# Side-chain replacements in a nanobody against a Halobacillus DUF1878 family protein

The starting design was a nanobody (VHH) modelled against a DUF1878 family protein from Halobacillus. All structures and binding outcomes described here were computed predictions, with no affinity measurements behind them.

Target sequence: MEREDSYKDLHFQVHLLLNVKEMKHYPFTQMVIKHGLTEAEYLETIRLFEELEHTYEQDQEDGLIDHSPLLIHFAGMLCYKMPVEATIMAMYEENIHPSLTDRLLKLIRI

Starting nanobody: QVQLQESGGGLVQAGGSLRLSCAASERFLYTKVVGWFRQGPGKEREFAAAIIISSGSTYYADSVKGRFTISRDNDKNTVYLQMNSLKPDDTAVYYCAALEIRRYPLTGRTEENLYWGQGTQVTVSS

The predicted pose of the binder on its target:
């Protein structure tokens, strides 16, 4: 089957796109591509972000002050291909759930 | 590096209770939070509960809120999960995890490490 050659061509074509200057504004998307997430892994990651955003909003309404449990929840559920701090930074820079990602970064970096 | 060992799993009838323990090999020096995760048959792993080691503040997933209670005994380096009103859907391998955060001031590097226990089986019969 000729699938190995077509995968090489596709890989090259994706790399050309990653080098377009507009992609500098999409560091999380670049990370997903470079770390080779499958569609299922990507969707699970997006679902995790949505779940944690909901939890964070609820925790703030409940008056919770220490949000460190969001970080262990994120780290424990994040796809093994994705480094925790780098992923949070990339999400923040791409403006994905910015309130949540700002909180998670502060939990790592204080 | 901390090593975690879960215990207290077993077979219990629906409506019953179990208490899980997560014993650490050493004091939680750099551990910010300890959490419990579970993975049921044919399901993805899910978060259940967490406790902040320094303050004792607790957090729960909606699926267990009001039924499970996480607690700590820092003198014994142990975290507990009291599980009440158990349902067959609570059947899972339960894992504890410890999230360590260590900052290296000379380089500015932050190191986050997640350590897992081996898991303990909880089976809830109908």
């Amino acid at each position: 089957m000729e699938r190995e050659d077509s995968y090489k061509d596709l890989h090259f074509q994706v790399h050309l796109l990653l080098n377009v200057k507009e992609m500098k504004h999409y560091p999380f998307t670049q990370m997903v591509i470079k770390h080779g997430l499958t569609e299922a892994e990507y969707l699970e990651t997006i679902r995790l972000f949505e779940e944690l955003e909901h939890t964070y909003e609820q925790d703030q309404e409940d008056g919770l002050i220490d949000h460190s449990p969001l970080l262990i929840h994120f780290a424990g559920m994040l796809c093994y291909k994705m480094p925790v701090e780098a992923t949070i930074m990339a999400m923040y820079e791409e403006n994905i759930h910015p309130s949540l990602t700002d909180r998670l970064l502060k939990l790592i970096r204080i | 590096q901390v090593q975690l060992q879960e215990s207290g799993g077993g077979l219990v009838q629906a409506g019953g209770s179990l208490r899980l323990s997560c014993a650490a090999s050493e004091r939680f020096l750099y551990t910010k939070v300890v959490g419990w995760f579970r993975q049921g048959p044919g399901k993805e792993r899910e978060f259940a509960a967490a406790i902040i080691i320094s303050s004792g503040s607790t957090y729960y997933a909606d699926s267990v809120k009001g039924r499970f209670t996480i607690s700590r005994d820092n003198d014994k380096n142990t975290v507990y999960l009291q599980m009440n009103s158990l349902k067959p859907d609570d059947t899972a391998v339960y894992y504890c995890a410890a999230l360590e955060i260590r900052r290296y001031p000379l380089t500015g590097r932050t190191e986050e490490n997640l350590y897992w226990g081996q898991g303990t089986q909880v089976t809830v019969s109908s």

Residues are numbered sequentially along each chain, without an antibody numbering scheme, and belong to the nanobody unless marked as the target's.

The nanobody lay across the target's helical stretch from P69 to M77. Framework residues F37, F47 and W116 covered target I72, H73, G76 and M77, while R45 hydrogen-bonded to the backbone of target G76. CDR2 met target P69 and the loop bearing L64 and D66. CDR3 reached from target L71 and I72 to V84, E85, I108 and R109. Each mutant was compared with its parent, the best design up to that point.

## Y59->N

Y59 in CDR2 rested against target L64 and P69 and hydrogen-bonded to the backbone of target D66. With asparagine, predicted binding was essentially unchanged, and the parent was kept. N59 retained target P69 and hydrogen-bonded to target D59, apparently compensating for the lost contacts.

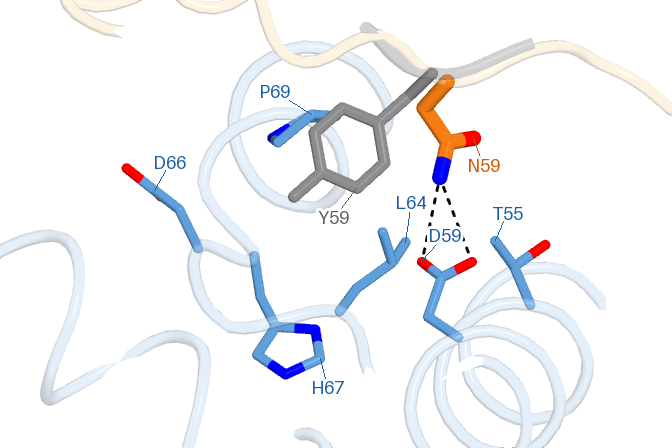
Y59->N near target D59, L64, D66 and P69, with the old side chain gray, the new one orange and target residues blue. Each close-up shows one of several predicted models, with close polar atoms joined by dashes; a bond that most other predictions lack is treated as absent in the text.

## L99->W

L99 in CDR3 lay against target L71 and I72. The tryptophan mutant was predicted to bind far worse. It yielded no reliable pose, so crowding by the large indole ring could only be suspected.

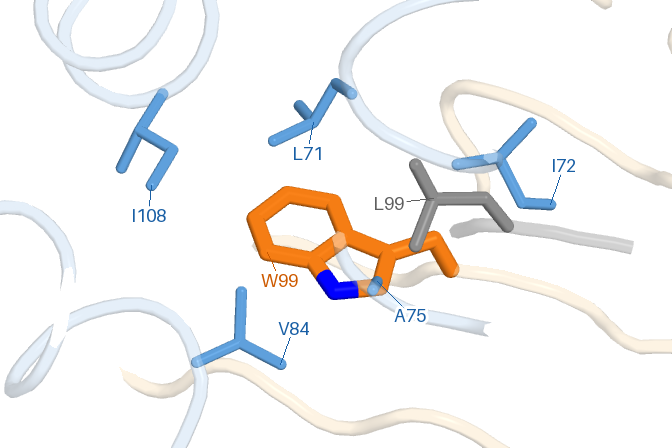
L99->W beside target L71, I72 and A75.

## I101->T

I101 in CDR3 only grazed target L71, L107 and I108. Threonine made the modelled interaction weaker. The pose became uncertain; perhaps a smaller, polar residue suited this hydrophobic patch poorly.

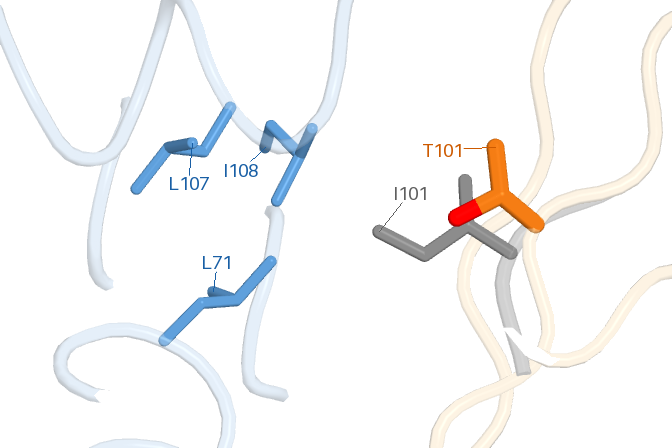
I101->T near target L71, L107 and I108.

## I101->W

The same lightly engaged isoleucine was next replaced with tryptophan. This mutant was also predicted to bind worse. Again no dependable pose emerged, but together the two mutants suggested a preference for a medium-sized aliphatic side chain.

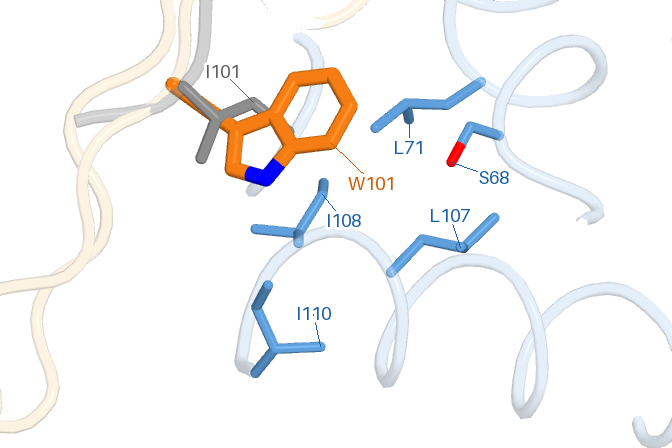
I101->W near target L71, L107, I108 and I110.

## Y59->N and E112->L

Y59, which met target L64, D66 and P69, was replaced together with E112 in CDR3. The glutamate touched target V84 and hydrogen-bonded to the backbone of target E85, close to that residue's negative charge. The modelled interaction became much stronger, and this mutant became the parent.

N59 again bonded to target D59, while L112 settled against target L71, E85 and I108. K32 gained a salt bridge to target D66, and T110 a hydrogen bond to the backbone of target I108. Since Y59->N alone had been neutral, E112->L probably drove the gain, exchanging charge repulsion for hydrophobic contact.

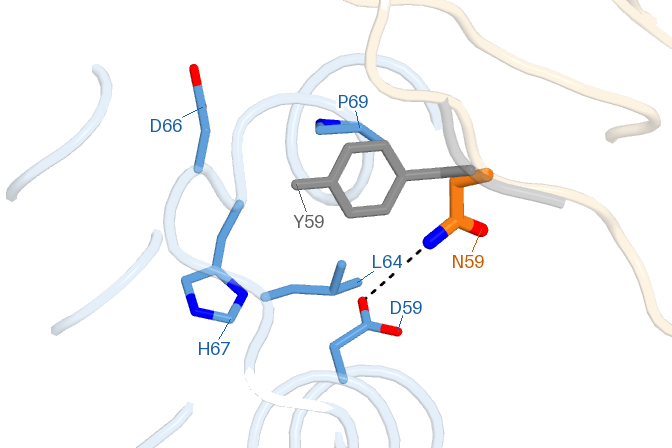
Y59->N in the double mutant, near target D59, L64, D66 and P69.

## V33->I

V33 in CDR1 contacted target S68 and I72. Isoleucine was predicted to bind worse. It reached the same residues, but K32 lost target D66 and S68, and L112 lost target L71. The extra carbon may have displaced an already snug interface.

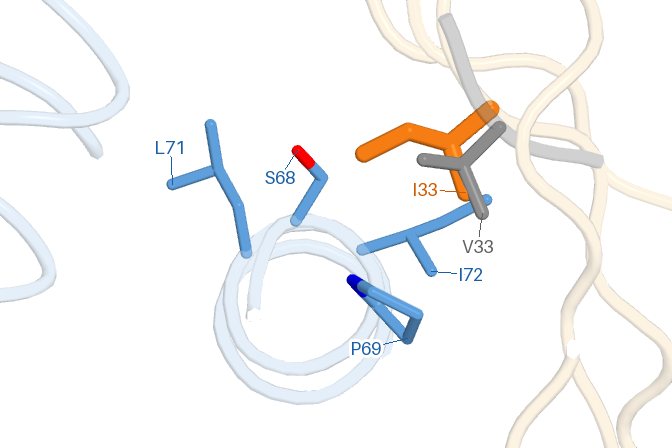
V33->I beside target S68 and I72.

## A97->M

A97, at the base of CDR3, made only marginal contact with target I72. Methionine left predicted binding about level and was not retained. It reached target I72 and A75, but L114 lost target I72, L112 lost target L71 and the K32 salt bridge disappeared, so gains and losses seemingly cancelled.

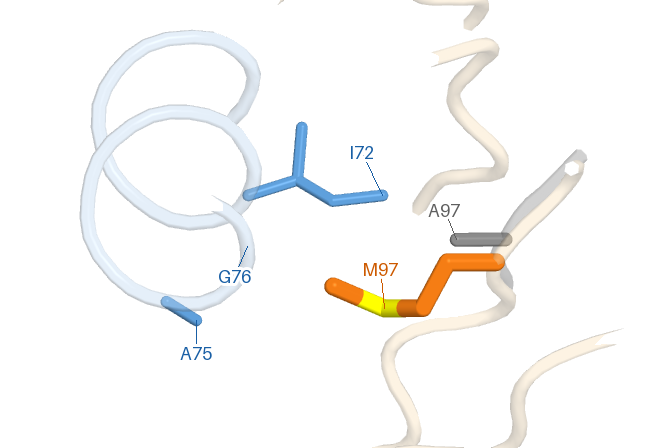
A97->M near target I72, A75 and G76.

## L112->Y

L112 sat against target L71, E85 and I108. The modelled interaction weakened with tyrosine. Y112 merely brushed target E85, and T110 lost its bond to the backbone of target I108. The long, flat ring probably could not fit where leucine had.

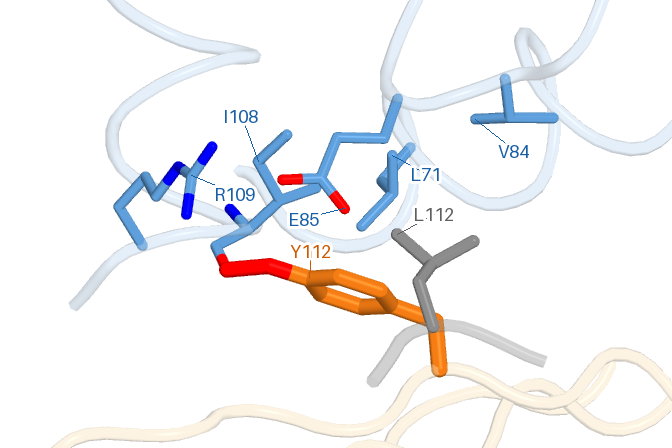
L112->Y near target L71, E85 and I108.

## K32->L

K32 in CDR1 formed a salt bridge with target D66 and touched target S68. Leucine made no appreciable difference to predicted binding, and the parent stood. L32 kept target S68 without the salt bridge, which thus appeared dispensable, as exposed ion pairs often are.

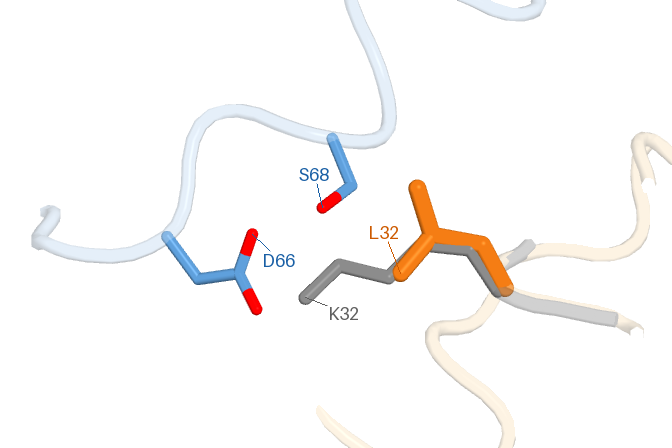
K32->L near target D66 and S68.

## V34->P

V34 in CDR1 scarcely reached target I72. The proline mutant was predicted to bind much worse. P34 remained just as peripheral, but K32 lost target D66 and S68. Proline lacks an amide hydrogen and restricts the backbone, so it may have distorted the strand supporting CDR1.

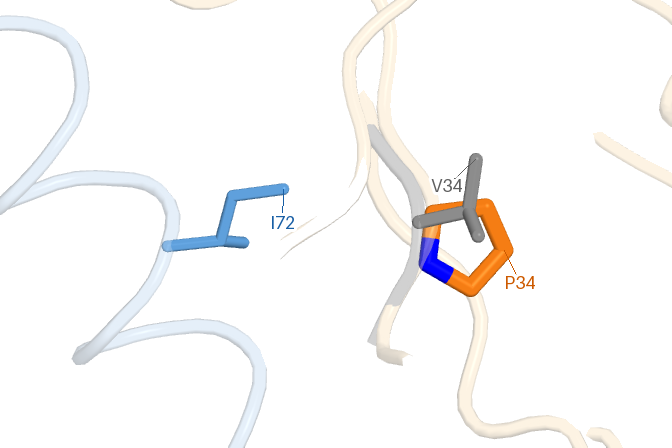
V34->P near target I72.

## I52->N

I52 in CDR2 leaned on target D66 and P69. Asparagine strengthened the modelled interaction and was carried forward. N52 hydrogen-bonded to target D66 and S68, while S55 bonded to target D66 and S57 to its backbone. This polar network likely suited the aspartate better than a hydrocarbon had, outweighing the loss of the K32 salt bridge, the T110 hydrogen bond and L112's contact with target L71.

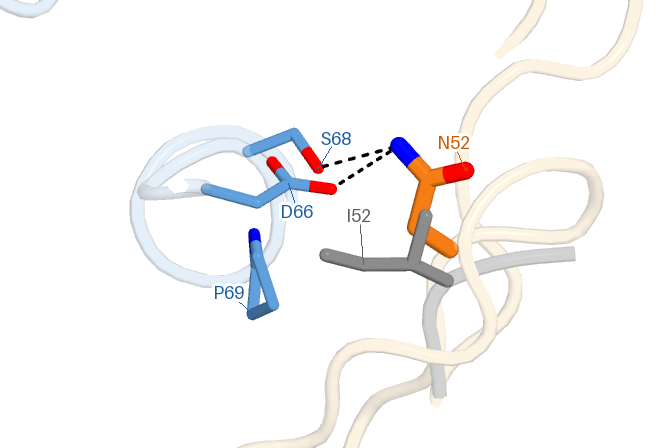
I52->N beside target D66, S68 and P69.

## T58->P and R103->Y

T58 in CDR2 lightly touched target P69, while R103 in CDR3 lay against target I110 and hydrogen-bonded to the backbone of target R109 and I110. The double mutant was predicted to bind worse. P58 made no persistent contact, Y103 only skimmed target I110, and S57 lost its bond to the backbone of target D66. Either a distorted CDR2 or the missing arginine bonds could have been responsible.

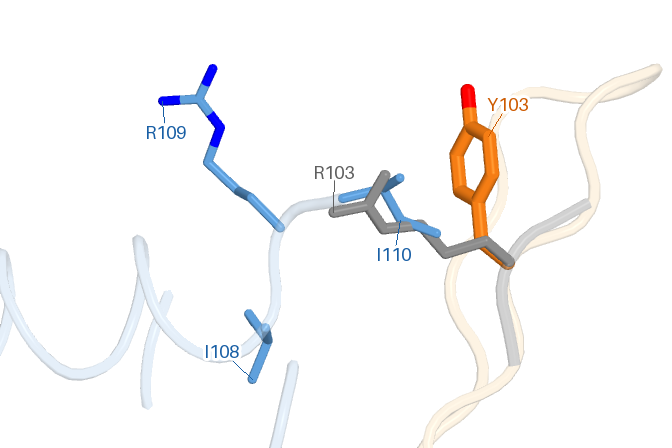
R103->Y near target I108, R109 and I110.

## V34->K

V34, still at the fringe of target I72, was replaced with lysine. The mutant was predicted to bind better and became the parent. K34 itself hardly touched the target, so its own contacts did not explain the gain. New contacts of S55, S57 and I101 with target D66, P69 and L71, respectively, suggested an indirect effect on the loops.

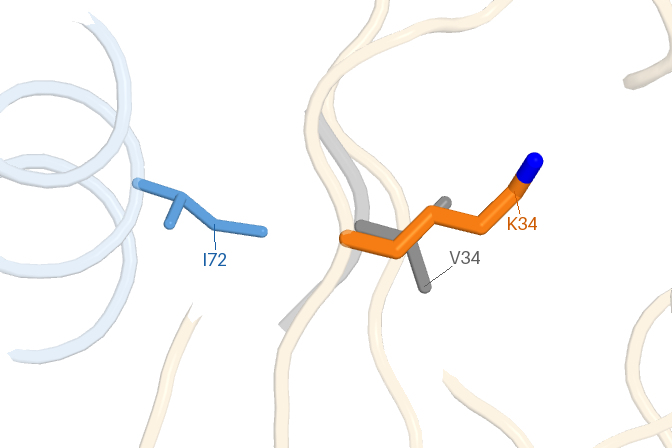
V34->K near target I72.

## N59->D

N59 hydrogen-bonded to target D59 and touched target P69. With aspartate the modelled interaction was about as strong, and asparagine stayed. The new residue contacted target T55 and P69 but lost the hydrogen bond and put a like charge near target D59. The position thus seemed fairly permissive.

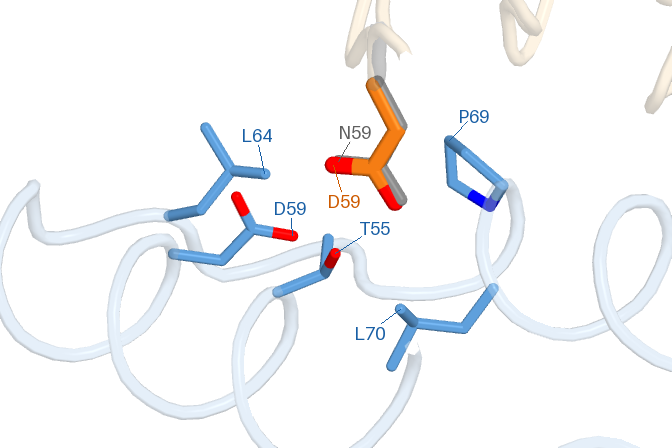
N59->D near target T55, D59 and P69.

## A50->L

A50 in CDR2 sat against target P69. Leucine weakened the modelled interaction greatly. L50 reached target P69, I72 and H73, but F37 lost target I72, F47 lost target M77 and S55 lost close contact with target D66. The larger side chain probably wedged the surfaces apart.

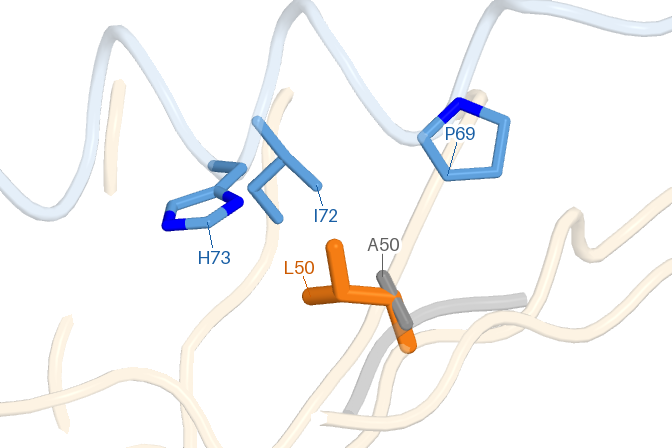
A50->L beside target P69, I72 and H73.

## L114->Y

L114 in CDR3 covered target I72 and A75. Predicted binding was far worse with tyrosine. Y114 touched target A75 and V84 but left I72, while I101 lost target L71 and R103 its bond to the backbone of target I108. The ring plausibly shifted much of CDR3.

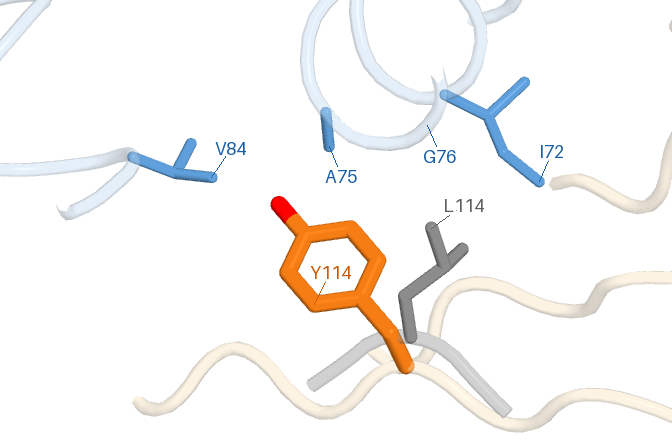
L114->Y near target I72, A75 and V84.

## N59->Y and T110->W

N59 met target D59 and P69, while T110 in CDR3 touched target I108 and hydrogen-bonded to its backbone. Replacing both made the modelled interaction much weaker. Y59 contacted target T55, P69, L70 and H73, hydrogen-bonding to the last; W110 lay against target E85, I108 and R109 without threonine's bond. The earlier tolerance at position 59 cast suspicion on tryptophan, although neither replacement was isolated in this parent.

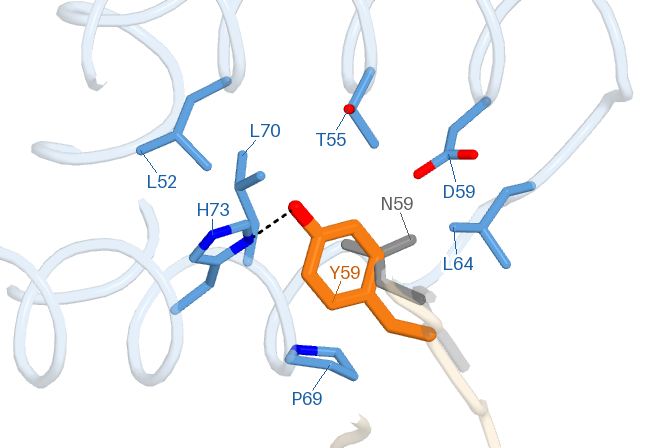
N59->Y in the mutant also carrying T110->W, near target T55, P69, L70 and H73.

## A97->Y

A97, on the margin of target I72, was replaced with tyrosine. The mutant was predicted to bind far worse. No trustworthy pose was obtained, but a rigid ring may have lacked room where flexible methionine had been accommodated.

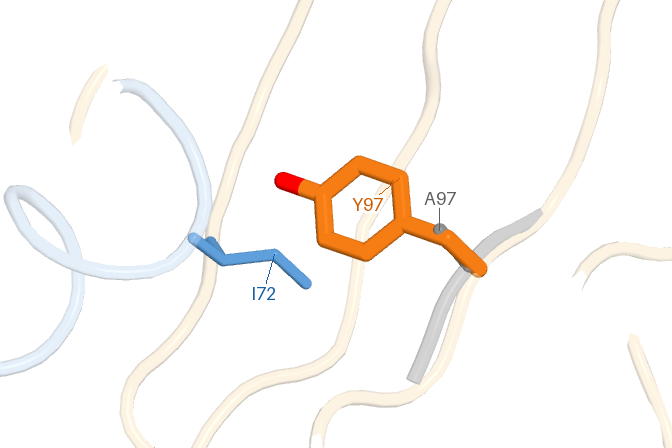
A97->Y near target I72, with the mutant laid onto the parent's pose.

## N59->Y and L112->E

Both positions were returned to their starting residues. N59 had met target D59 and P69, and L112 had contacted target L71, E85 and I108. The modelled interaction was far weaker. Y59 again reached target T55, P69, L70 and H73, while E112 left target L71 and I108 and restored the like charge beside target E85. This was consistent with the inferred value of leucine, though tyrosine may have contributed.

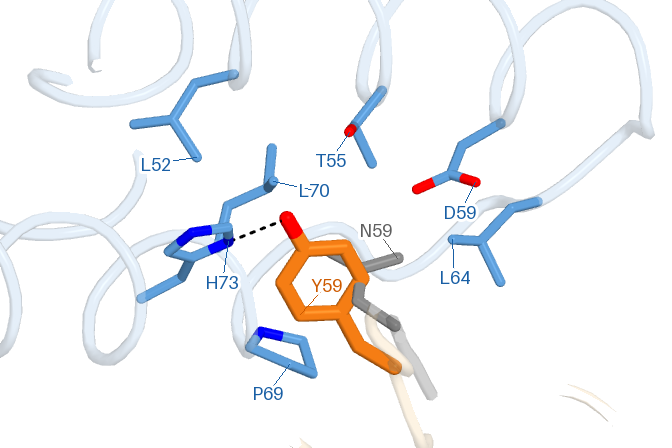
N59->Y in the mutant also carrying L112->E, near target T55, P69, L70 and H73.

## The final design

The best design carried V34->K, I52->N, Y59->N and E112->L. It had a confidently modelled interface and was predicted to bind far better than the starting nanobody.

Final nanobody: QVQLQESGGGLVQAGGSLRLSCAASERFLYTKVKGWFRQGPGKEREFAAAINISSGSTNYADSVKGRFTISRDNDKNTVYLQMNSLKPDDTAVYYCAALEIRRYPLTGRTELNLYWGQGTQVTVSS

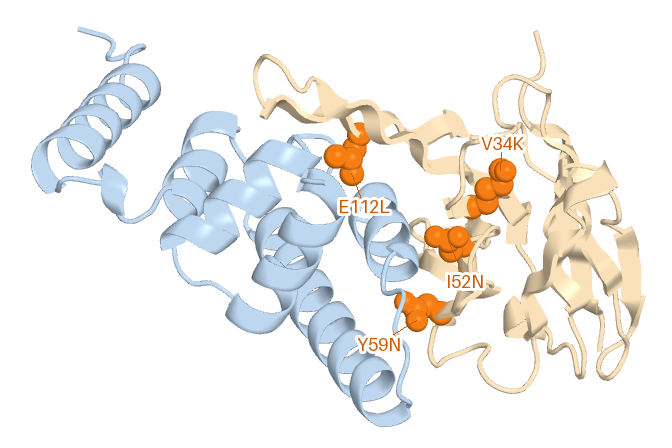
The final complex, with the target pale blue, the nanobody pale orange and side chains differing from the start as orange spheres.

## What the target wanted from a binder

The predictions favored close hydrophobic coverage of the target's P69 to M77 stretch, with small residues at binder positions 33 and 50 and medium aliphatic ones at 99, 101 and 114. Framework F37, R45, F47 and W116 supported this surface but were never varied. At 112, leucine was preferred, bridging target L71 and I108 without repelling target E85.

Polar contacts were favored at the edges: N52, S55 and S57 around target D66 and S68, and, less certainly, R103 and T110 along the target backbone near I108. Positions 32 and 59 tolerated change, and lysine at 34 seemed to help indirectly.

The predictions disfavored added bulk at 33 and 50, aromatic rings at 97, 99, 101, 112 and 114, threonine at 101, proline at 34 and, probably, an acid at 112. Extra contacts from a larger side chain brought no predicted benefit when its neighbors lost their own.